Side-chain edits to a minibinder against a Paenibacillus Aha1-family protein

The target is an Activator of Hsp90 ATPase 1 family protein from Paenibacillus: MTITEEIWIEAEPEHVWNAWTQSDRITLWFAPAADIEPMAGGKFELYFNPASKDSMSTIGCKIVRYDEPRSFTFQWKGPDPFADTMNRQEQLTLVKVTLEPADQGTAVRLEHSGWMDTEAWKQARQWHVEAWRQMLASLKAMLESGEGAGCCP

The starting design is a helical minibinder of 79 residues: SLSPQDRLAELLAYLASKGYGDPPTVIFFRLLYEYVKKKVDENADSDDEEEKKKSERHFDEFTEILENWLEEVERRRRQ

Predicted starting complex, target first:
Amino acid sequence: MTITEEIWIEAEPEHVWNAWTQSDRITLWFAPAADIEPMAGGKFELYFNPASKDSMSTIGCKIVRYDEPRSFTFQWKGPDPFADTMNRQEQLTLVKVTLEPADQGTAVRLEHSGWMDTEAWKQARQWHVEAWRQMLASLKAMLESGEGAGCCP
Amino acid sequence: SLSPQDRLAELLAYLASKGYGDPPTVIFFRLLYEYVKKKVDENADSDDEEEKKKSERHFDEFTEILENWLEEVERRRRQ
């Protein structure tokens, strides 16, 4: 049961790509701290807990496919209430992000797959549906504001 | 001391005062708080003592993380 979310952002595809793949850009819209190595086999680690990298984080997650600037796929870990369910290293879910130039901006497609069919997994998935919607809205707002849409730094 | 809900409101007010709208940290913690509180409320009348303890543990862990963030926000306000 794959989560699929799609949005359009009035921003250059390169800016959207950098917002996902550069540590100092992803922290403007997604997580307060990050360590991303933008290549296949590189780290994809987001940290939401200032006291510990082992809590509320994607520590140990890797990029498994990297097709710059069109798409990449990374492993995912959920927040601590879902950790016993979805954060086992051998059973991590996958998130694929695909960018396509569209009109005067960029179409973004997000696909989060690997959800198992138990009640605990369904609760985790349901939480992530709303979380992805709000985070993608944050990305769009950041990039389309005068601070984000114009670009850098 | 303030309740976790009041401390979340203080964090949101602080971030808004810095010109941020719904910053990603606030989005994450608001969504997670709503989940952990819902689970505690649902299990308040439950006969399943393990689920009740689990939901209370998750709520306590969330509260501690939120307090760490509020301390970090307060430290930044003094700089």
């Amino acid at each position: 049961m794959t989560i699929t979310e799609e949005i359009w952002i009035e921003a250059e595809p390169e800016h959207v790509w950098n917002a996902w793949t550069q540590s100092d850009r992803i922290t403007l819209w997604f997580a307060p701290a990050a360590d991303i190595e933008p290549m296949a086999g590189g780290k994809f680690e987001l940290y939401f807990n200032p006291a510990s990298k082992d809590s509320m984080s994607t520590i140990g997650c890797k990029i498994v496919r990297y097709d710059e600037p069109r798409s990449f796929t990374f492993q995912w870990k959920g927040p601590d209430p879902f950790a016993d369910t979805m954060n086992r290293q051998e059973q991590l879910t996958l998130v694929k992000v695909t960018l396509e130039p569209a009109d005067q901006g960029t179409a973004v497609r997000l696909e989060h797959s690997g959800w198992m069919d138990t009640e605990a997994w369904k609760q985790a998935r349901q939480w992530h549906v709303e979380a992805w919607r709000q985070m993608l809205a944050s990305l769009k707002a950041m990039l389309e504001s005068g601070e984000g849409a114009g670009c850098c730094p | 001391s303030l309740s976790p809900q009041d401390r979340l409101a203080e964090l949101l007010a602080y971030l808004a005062s810095k010109g941020y709208g719904d910053p990603p940290t606030v989005i994450f913690f608001r969504l997670l708080y709503e989940y952990v509180k819902k689970k505690v409320d649902e299990n308040a009348d439950s006969d399943d003592e393990e689920e009740k303890k689990k939901s209370e543990r998750h709520f306590d862990e969330f509260t501690e993380i939120l307090e760490n963030w509020l301390e970090e926000v307060e430290r930044r306000r003094r700089q």

Every structure and every effect on binding described here is a computed prediction, not a measurement.

The site is largely nonpolar. The binder's second helix runs from the target's Trp29 and Phe30, past Met135 and Trp127, to Pro81, Phe82 and Gln123. Its third helix lies against target loops bearing Pro32, Phe48, Asn49 and Met56. Each variant is made from, and compared with, the current lead, which at first is the starting design.

What happens if Leu31 and Tyr35, in the binder's second helix, both change to Phe? Leu31 rests against the target's Trp127, Ala131 and Gln134, with a backbone hydrogen bond to Trp127. Tyr35 meets the target's Pro81, Phe82 and Trp127 and hydrogen-bonds to Gln123.

Result: A large predicted loss. Both rings touch the target's Trp127, but the hydrogen bonds vanish and the binder shifts. Phe31 meets the target's Glu130 in place of Ala131 and Gln134, perhaps being too bulky for the leucine's space, while Phe35 has no hydroxyl to offer. Either edit could be responsible.

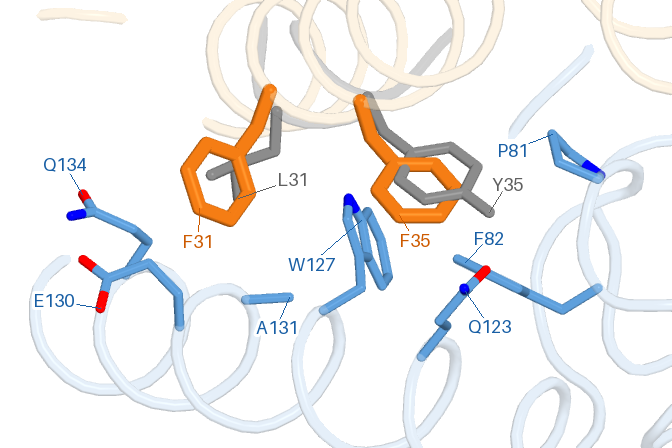
Leu31 to Phe and Tyr35 to Phe, with old side chains gray, new ones orange, and target residues including Gln123, Trp127 and Ala131 blue. In every panel, a dashed line is a polar contact in that particular model; a bond that most other predictions lack is treated as absent in the text.

How does the third helix take Glu51 to Lys and Phe62 to Ile? Neither binder residue is in steady contact with the target.

Result: The pair is predicted to be tolerated, and the current lead stays. Ile62 grazes the target's Met56, and the binder's Phe29 settles against the target's Phe48 and Met56. Nonpolar packing seems to rearrange without net benefit.

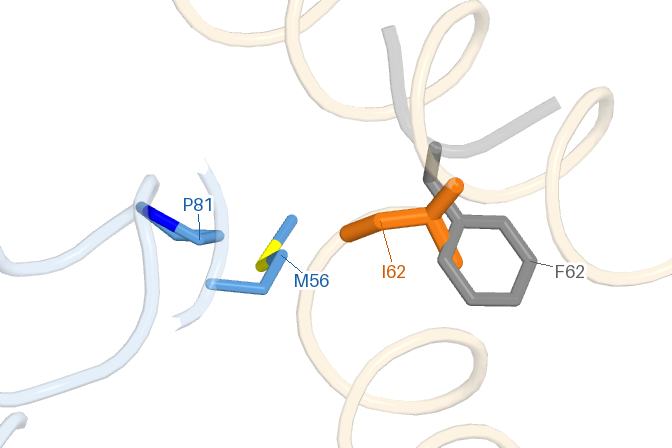
Phe62 to Ile beside the target's Met56 and Pro81.

What follows from Phe28 to Tyr and Leu31 to Thr, in the middle of the interface? The binder's Phe28 sits among the target's Phe48, Met56, Pro79 and Trp127, and its Leu31 spans the target's Trp127, Ala131 and Gln134.

Result: The edits are predicted to weaken binding greatly. Tyr28 keeps the old ring's partners and adds the target's Met135. Thr31 gains a hydrogen bond to the target's Trp127 but lets go of Ala131 and Gln134. Lost packing, or the cost of burying either hydroxyl in nonpolar surroundings, may outweigh the new bond.

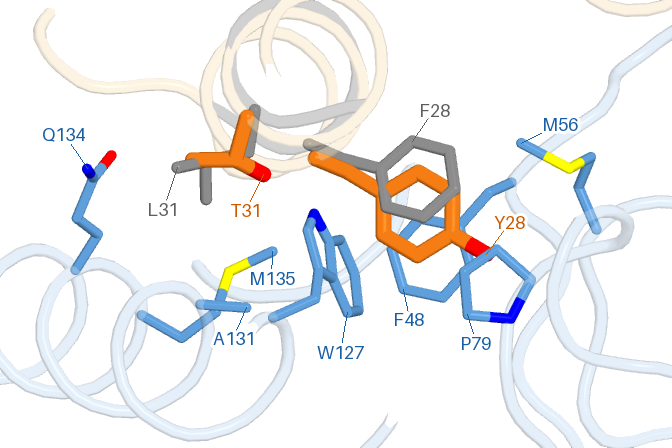
Phe28 to Tyr and Leu31 to Thr among the target's Phe48, Trp127, Ala131 and Met135.

What about Tyr35 to Arg with Lys39 to Leu? Both binder residues hydrogen-bond to the target's Gln123, and the tyrosine also lies against Pro81, Phe82 and Trp127.

Result: This variant is predicted to destabilize the complex. Arg35 still bonds to the target's Gln123 but loses Pro81, Leu39 offers only packing, and the binder moves. A flexible, charged chain probably replaces the tyrosine's hydrogen bond more easily than its flat surface.

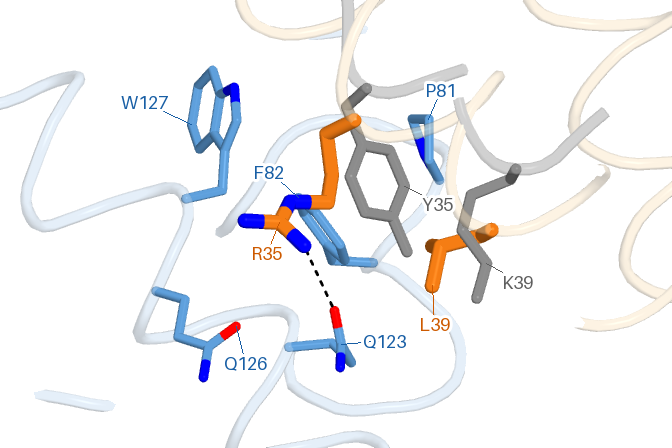
Tyr35 to Arg and Lys39 to Leu near the target's Pro81, Phe82, Gln123 and Trp127.

What do Leu8 to Ser, in the binder's first helix, and Glu67 to Arg, in its third, do? Neither original residue has a steady partner on the target.

Result: Predicted binding is essentially unchanged, and the edits are not kept. The new side chains also stay clear of the target, which probably explains the indifference.

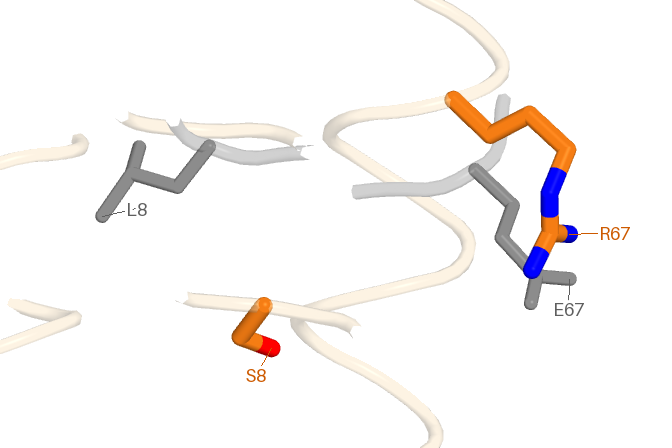
Leu8 to Ser and Glu67 to Arg, with the old binder laid onto the new pose.

And Lys38 to Arg, in the binder's second helix, with Asp47 to Gly in a loop? These residues also lack any lasting target contact.

Result: Both are predicted to be tolerated, without displacing the current lead. No new contacts form. Arginine preserves the positive charge, and loops often accommodate glycine.

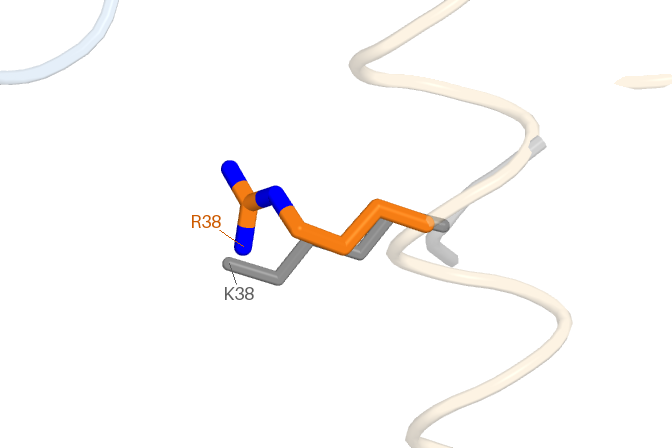
Lys38 to Arg, with no target residue close enough to draw.

How do Ile65 to Glu and Trp69 to Leu fare in the third helix? Ile65 leans on the target's Asn49 and Met56. Trp69 covers the target's Pro32 and Pro50 and hydrogen-bonds to the backbone of Phe48.

Result: A predicted loss. Glu65 hydrogen-bonds to the target's Asn49 and Ser55, but leaves Met56 and brings a negative charge near Asp80. Leu69 reaches only the target's Pro50. Charge repulsion and reduced nonpolar coverage are both plausible causes.

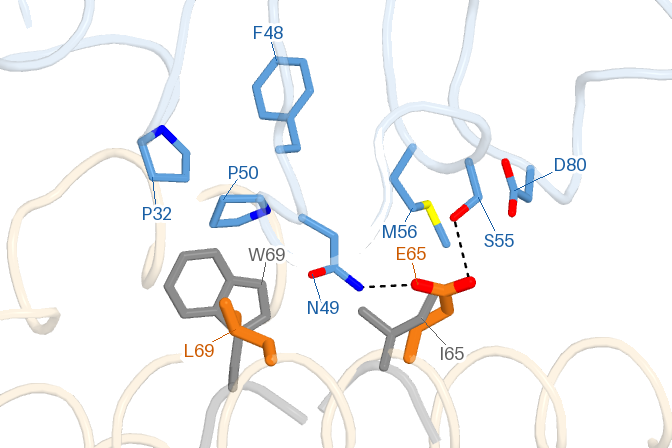
Ile65 to Glu and Trp69 to Leu with the target's Phe48, Asn49, Pro50, Ser55 and Asp80.

What if Phe28 to Met accompanies Tyr35 to Arg? Both binder rings touch the target's Trp127, the first also meeting Phe48, Met56 and Pro79, the second Pro81, Phe82 and Gln123.

Result: The combination is predicted to weaken binding. Met28 picks up the target's Met135 but gives up Met56 and Pro79, while the arginine again misses Pro81. The binder shifts, and its Leu31 loses the backbone hydrogen bond to the target's Trp127. The rigid rings may help keep this helix seated.

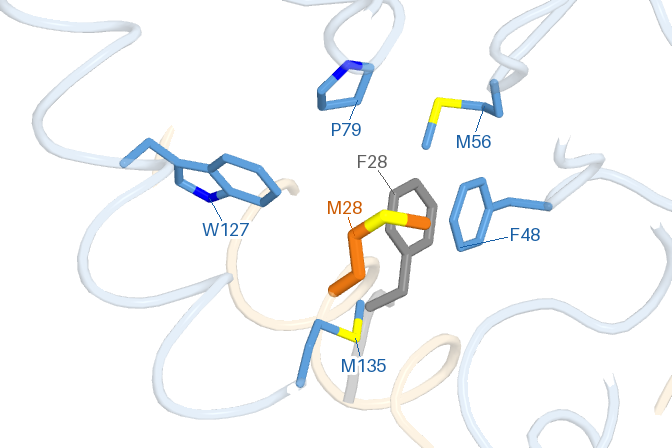
Phe28 to Met among the target's Phe48, Met56, Pro79, Trp127 and Met135.

What comes of Leu15 to Gln in the binder's first helix and Val73 to Thr in its third? Both originals are nonpolar, and neither steadily touches the target.

Result: A predicted gain, and this variant becomes the current lead. Neither new residue makes steady contact, and the binder's Trp69 even loses its packing against the target's Pro32 and its bond to Phe48. The contacts do not explain the improvement.

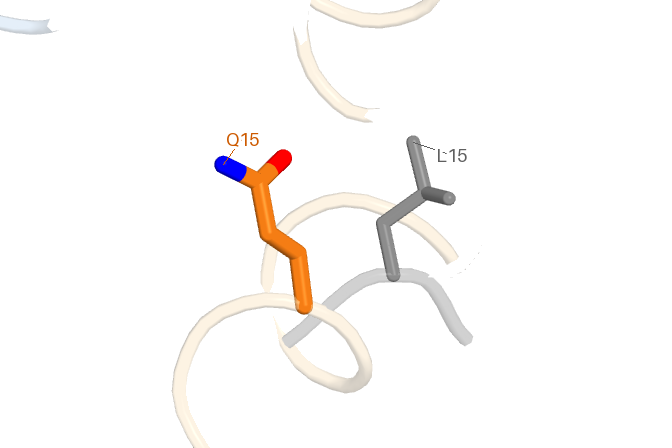
Leu15 to Gln, with the old binder superimposed on the new pose.

What does Val40 to Ala do on its own? This binder residue lies in the second helix, with no regular target partner.

Result: The edit is predicted to stabilize the complex greatly, and it joins the current lead. Ala40 itself stays off the target. Elsewhere, the binder's Ile27, Phe29 and His58 gain contact with the target's Gln134, Met56 and Asp80, respectively, while the binder's Phe28, Leu32 and Ile65 leave that methionine. A smaller side chain may let the helices settle differently, an indirect effect.

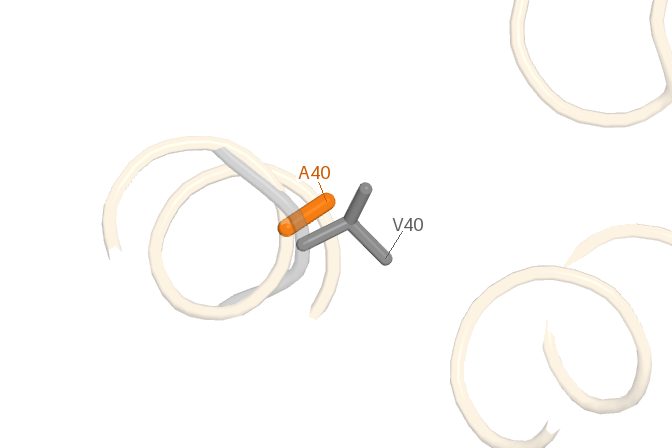
Val40 to Ala, with no target residue near enough to show.

What should we expect from Lys38 to Met, close by in the same helix? The binder's lysine has no steady contact across the interface.

Result: This single edit is predicted to be severely damaging. Met38 does not engage the target either, but the contacts just gained by the binder's Ile27, Phe29 and His58 disappear, and its Phe28 and Leu32 return to the target's Met56. Since arginine is tolerated here in the starting design, a positive charge may support the arrangement indirectly.

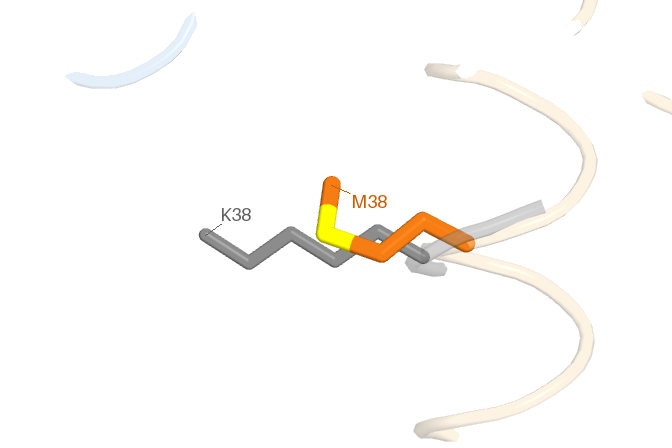
Lys38 to Met, with no target residue within drawing range.

How does the third helix respond to His58 to Asn and Phe62 to Leu? In the current lead, His58 lies against the target's Asp80 and Pro81, and Phe62 now bridges the target's Met56 and Pro81.

Result: The predicted loss is large. Asn58 retains only the target's Pro81, and Leu62 merely brushes the target's Met56. The binder's Tyr35 also parts from that proline. The smaller side chains probably cover this patch less fully. Isoleucine's earlier tolerance at position 62 comes from a design in which the ring has no steady contact to lose.

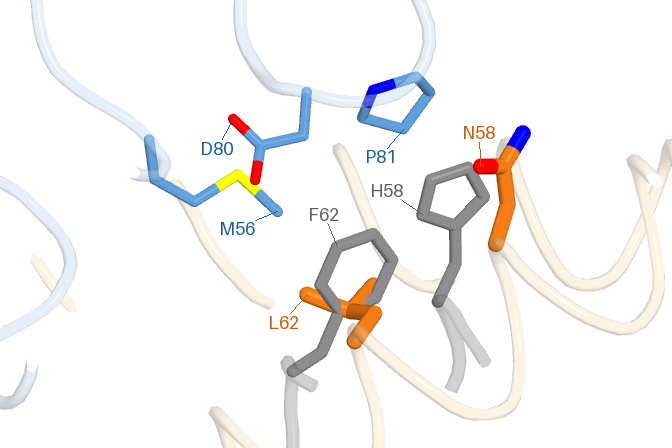
His58 to Asn and Phe62 to Leu facing the target's Met56, Asp80 and Pro81.

What of Leu31 to Val with His58 to Met? The binder's leucine now touches the target's Trp127, Glu130, Ala131 and Gln134, and the histidine touches Asp80 and Pro81.

Result: The variant is predicted to be tolerated, and the current lead stands. Val31 loses the target's Glu130 but keeps the other partners and the backbone hydrogen bond, and Met58 holds on to the target's Pro81. Valine resembles threonine in shape, so the contrast suggests that position 31 prefers an aliphatic side chain, though the accompanying edits differ.

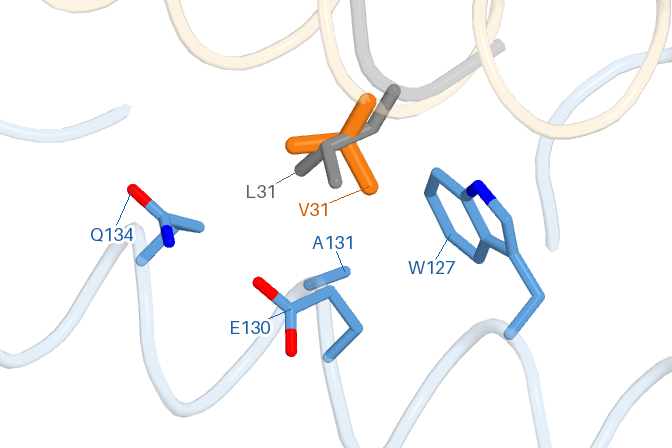
Leu31 to Val against the target's Trp127, Glu130, Ala131 and Gln134.

What is the effect of Trp69 to Tyr alone? At this stage the binder's tryptophan only skims the target's Pro32.

Result: The swap is predicted to destabilize the complex. Tyr69 finds no steady partner, and the binder's Phe29, Tyr35 and His58 lose the target's Met56, Pro81 and Asp80, respectively, although other contacts form. The larger ring may support the overall packing in ways its own light contact does not reveal.

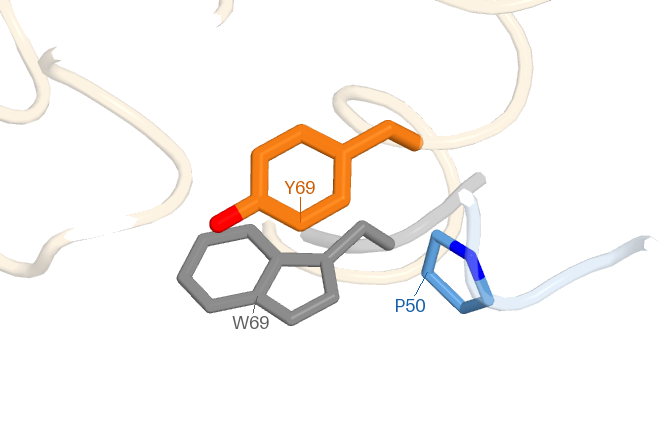
Trp69 to Tyr near the target's Pro50, with the old binder laid onto the new pose.

Where do Ile27 to Tyr and Phe62 to Asn take the design? Ile27, in the binder's second helix, meets the target's Gln134 and Met135, while Phe62 spans the target's Met56 and Pro81.

Result: They are predicted to weaken binding sharply. Tyr27 keeps only the target's Met135, and Asn62 scarcely reaches the target's Met56. Tyrosine may fit poorly, and a small polar amide is an unlikely match for methionine and proline, but the effects cannot be separated.

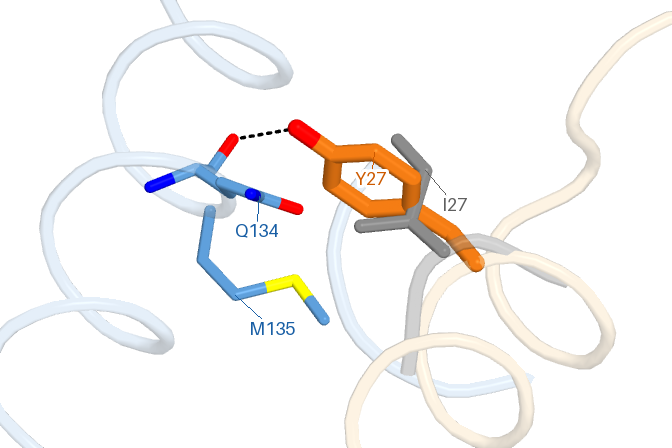
Ile27 to Tyr beside the target's Gln134 and Met135.

What happens at the start of the second helix with Pro24 to Ser and Thr25 to Ile? The binder's proline nestles against the target's Trp29 and Phe30, and the threonine lightly touches the target's Pro32.

Result: The pair is predicted to be damaging. Ser24 hydrogen-bonds to the backbone of the target's Phe30 and touches Met135, but loses Trp29. Ile25 sits more firmly on the target's Pro32, and further hydrogen bonds appear elsewhere. These additions may fail to repay the loss of a rigid proline against aromatic rings.

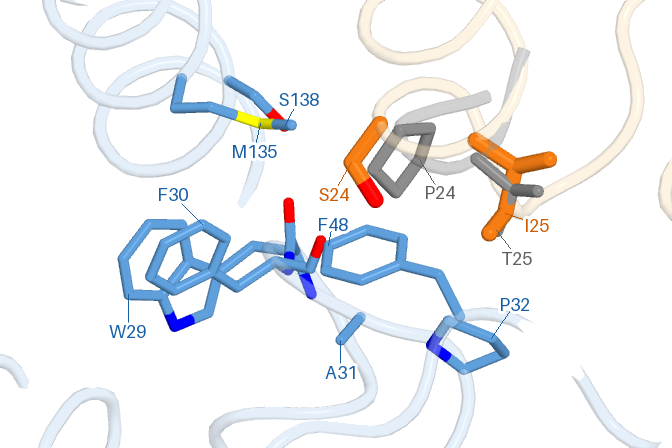
Pro24 to Ser and Thr25 to Ile with the target's Trp29, Phe30, Pro32 and Met135.

How about Pro23 to Ser, in the binder's preceding loop, with Glu50 to Ala in its third helix? Neither original residue holds a steady target contact.

Result: The edits are predicted to be advantageous, and both enter the current lead. Ser23 brushes Ala149, Gly150 and Cys151 in the target's tail, while Ala50 stays clear. A more flexible loop might accommodate that tail, but such faint contacts cannot assign the credit.

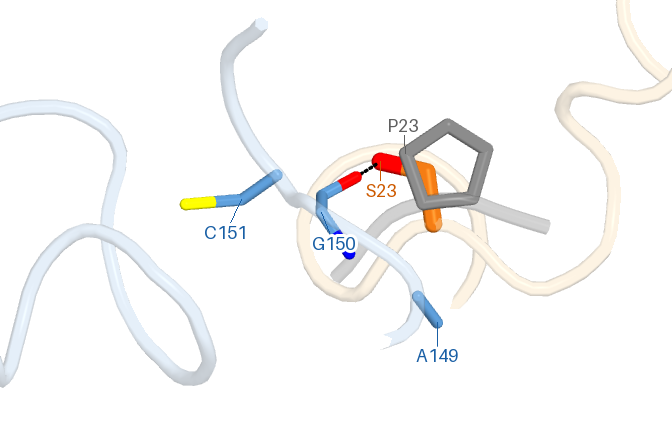
Pro23 to Ser near the target's Ala149, Gly150 and Cys151.

What do Thr73 to Val and Arg76 to Trp do near the end of the third helix? The binder's threonine just reaches the target's Pro153, and the arginine grazes Cys152 and Pro153.

Result: A predicted loss. Val73 rests on the target's Cys152, Trp76 covers the target's Cys151 and Pro153, and the binder's Arg30 hydrogen-bonds to the target's Gln134. These added contacts leave the loss unexplained, though the valine does reverse part of an earlier favorable pair.

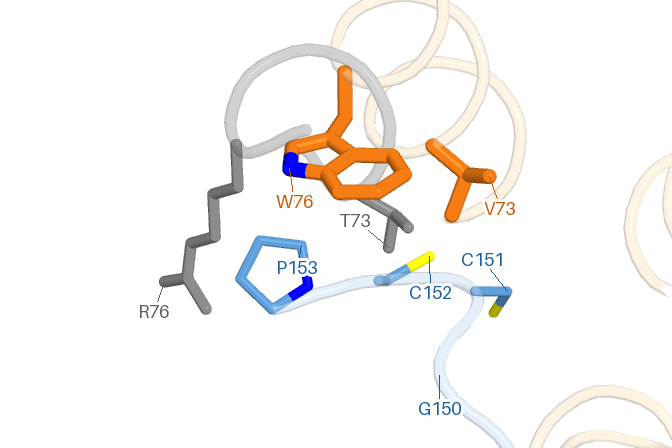
Thr73 to Val and Arg76 to Trp by the target's Cys151, Cys152 and Pro153, with the old binder overlaid on the new pose.

What follows from Gln15 to Met and Ser23 to Asn? The binder's glutamine has no steady partner, and the serine skims the target's Ala149, Gly150 and Cys151.

Result: There is little predicted change, so neither edit is kept. Met15 stays off the target, and Asn23 hydrogen-bonds to the backbone of the target's Gly150. The binder's Pro24 meanwhile loses the target's Phe30, which may offset that bond.

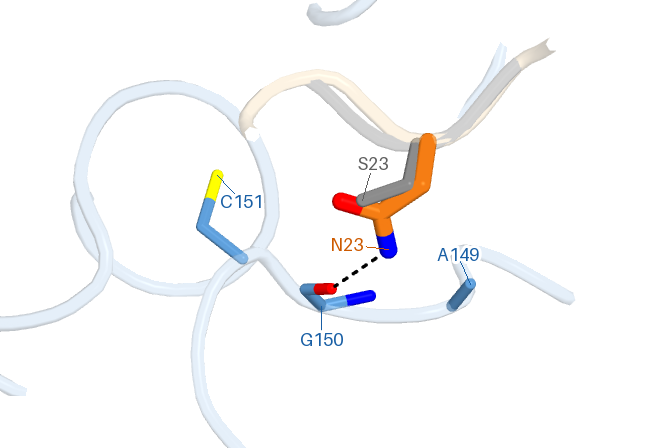
Ser23 to Asn beside the target's Ala149, Gly150 and Cys151.

The best design overall carries Leu15 to Gln, Pro23 to Ser, Val40 to Ala, Glu50 to Ala and Val73 to Thr. Together these are predicted to strengthen binding greatly over the start, and the interface is modelled with confidence. Its sequence is: SLSPQDRLAELLAYQASKGYGDSPTVIFFRLLYEYVKKKADENADSDDEAEKKKSERHFDEFTEILENWLEETERRRRQ

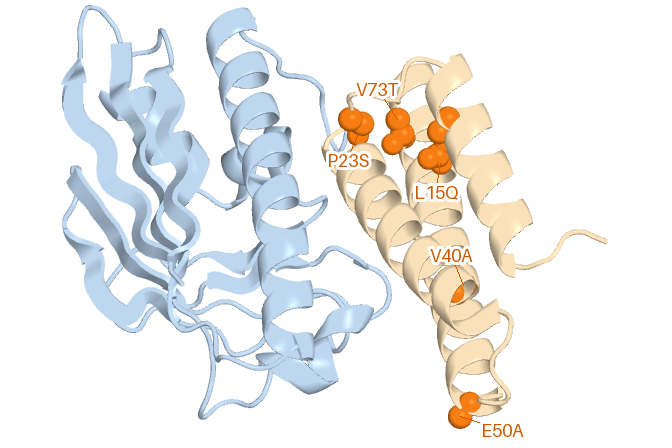
The whole final complex, with the target pale blue, the binder pale orange and the side chains that differ from the start as orange spheres.

So what does this target want from a binder? The predictions favor a mostly nonpolar helix face around the target's Trp127. On the binder, that means phenylalanine at 28, an aliphatic leucine or valine at 31, and tyrosine at 35, whose ring meets the target's Pro81 and Phe82 while its hydroxyl reaches Gln123. They also favor keeping the binder's Pro24 against the target's Trp29 and Phe30, and its Ile27 against the target's Gln134 and Met135. In the third helix, they favor histidine or methionine at 58 and phenylalanine at 62 over the target's Pro81, isoleucine at 65, and tryptophan at 69. Most of these preferences are inferred from paired edits.

The predictions disfavor trading those rings for smaller or charged side chains, putting polar groups in the nonpolar center, and placing an acid at binder position 65 near the target's Asp80, even when new hydrogen bonds appear. Away from direct contact, they favor alanine at binder position 40 and a positive side chain over methionine at 38. Every retained edit replaces a residue with no steady target contact, so the predictions favor preserving the contact face and adjusting the residues around it.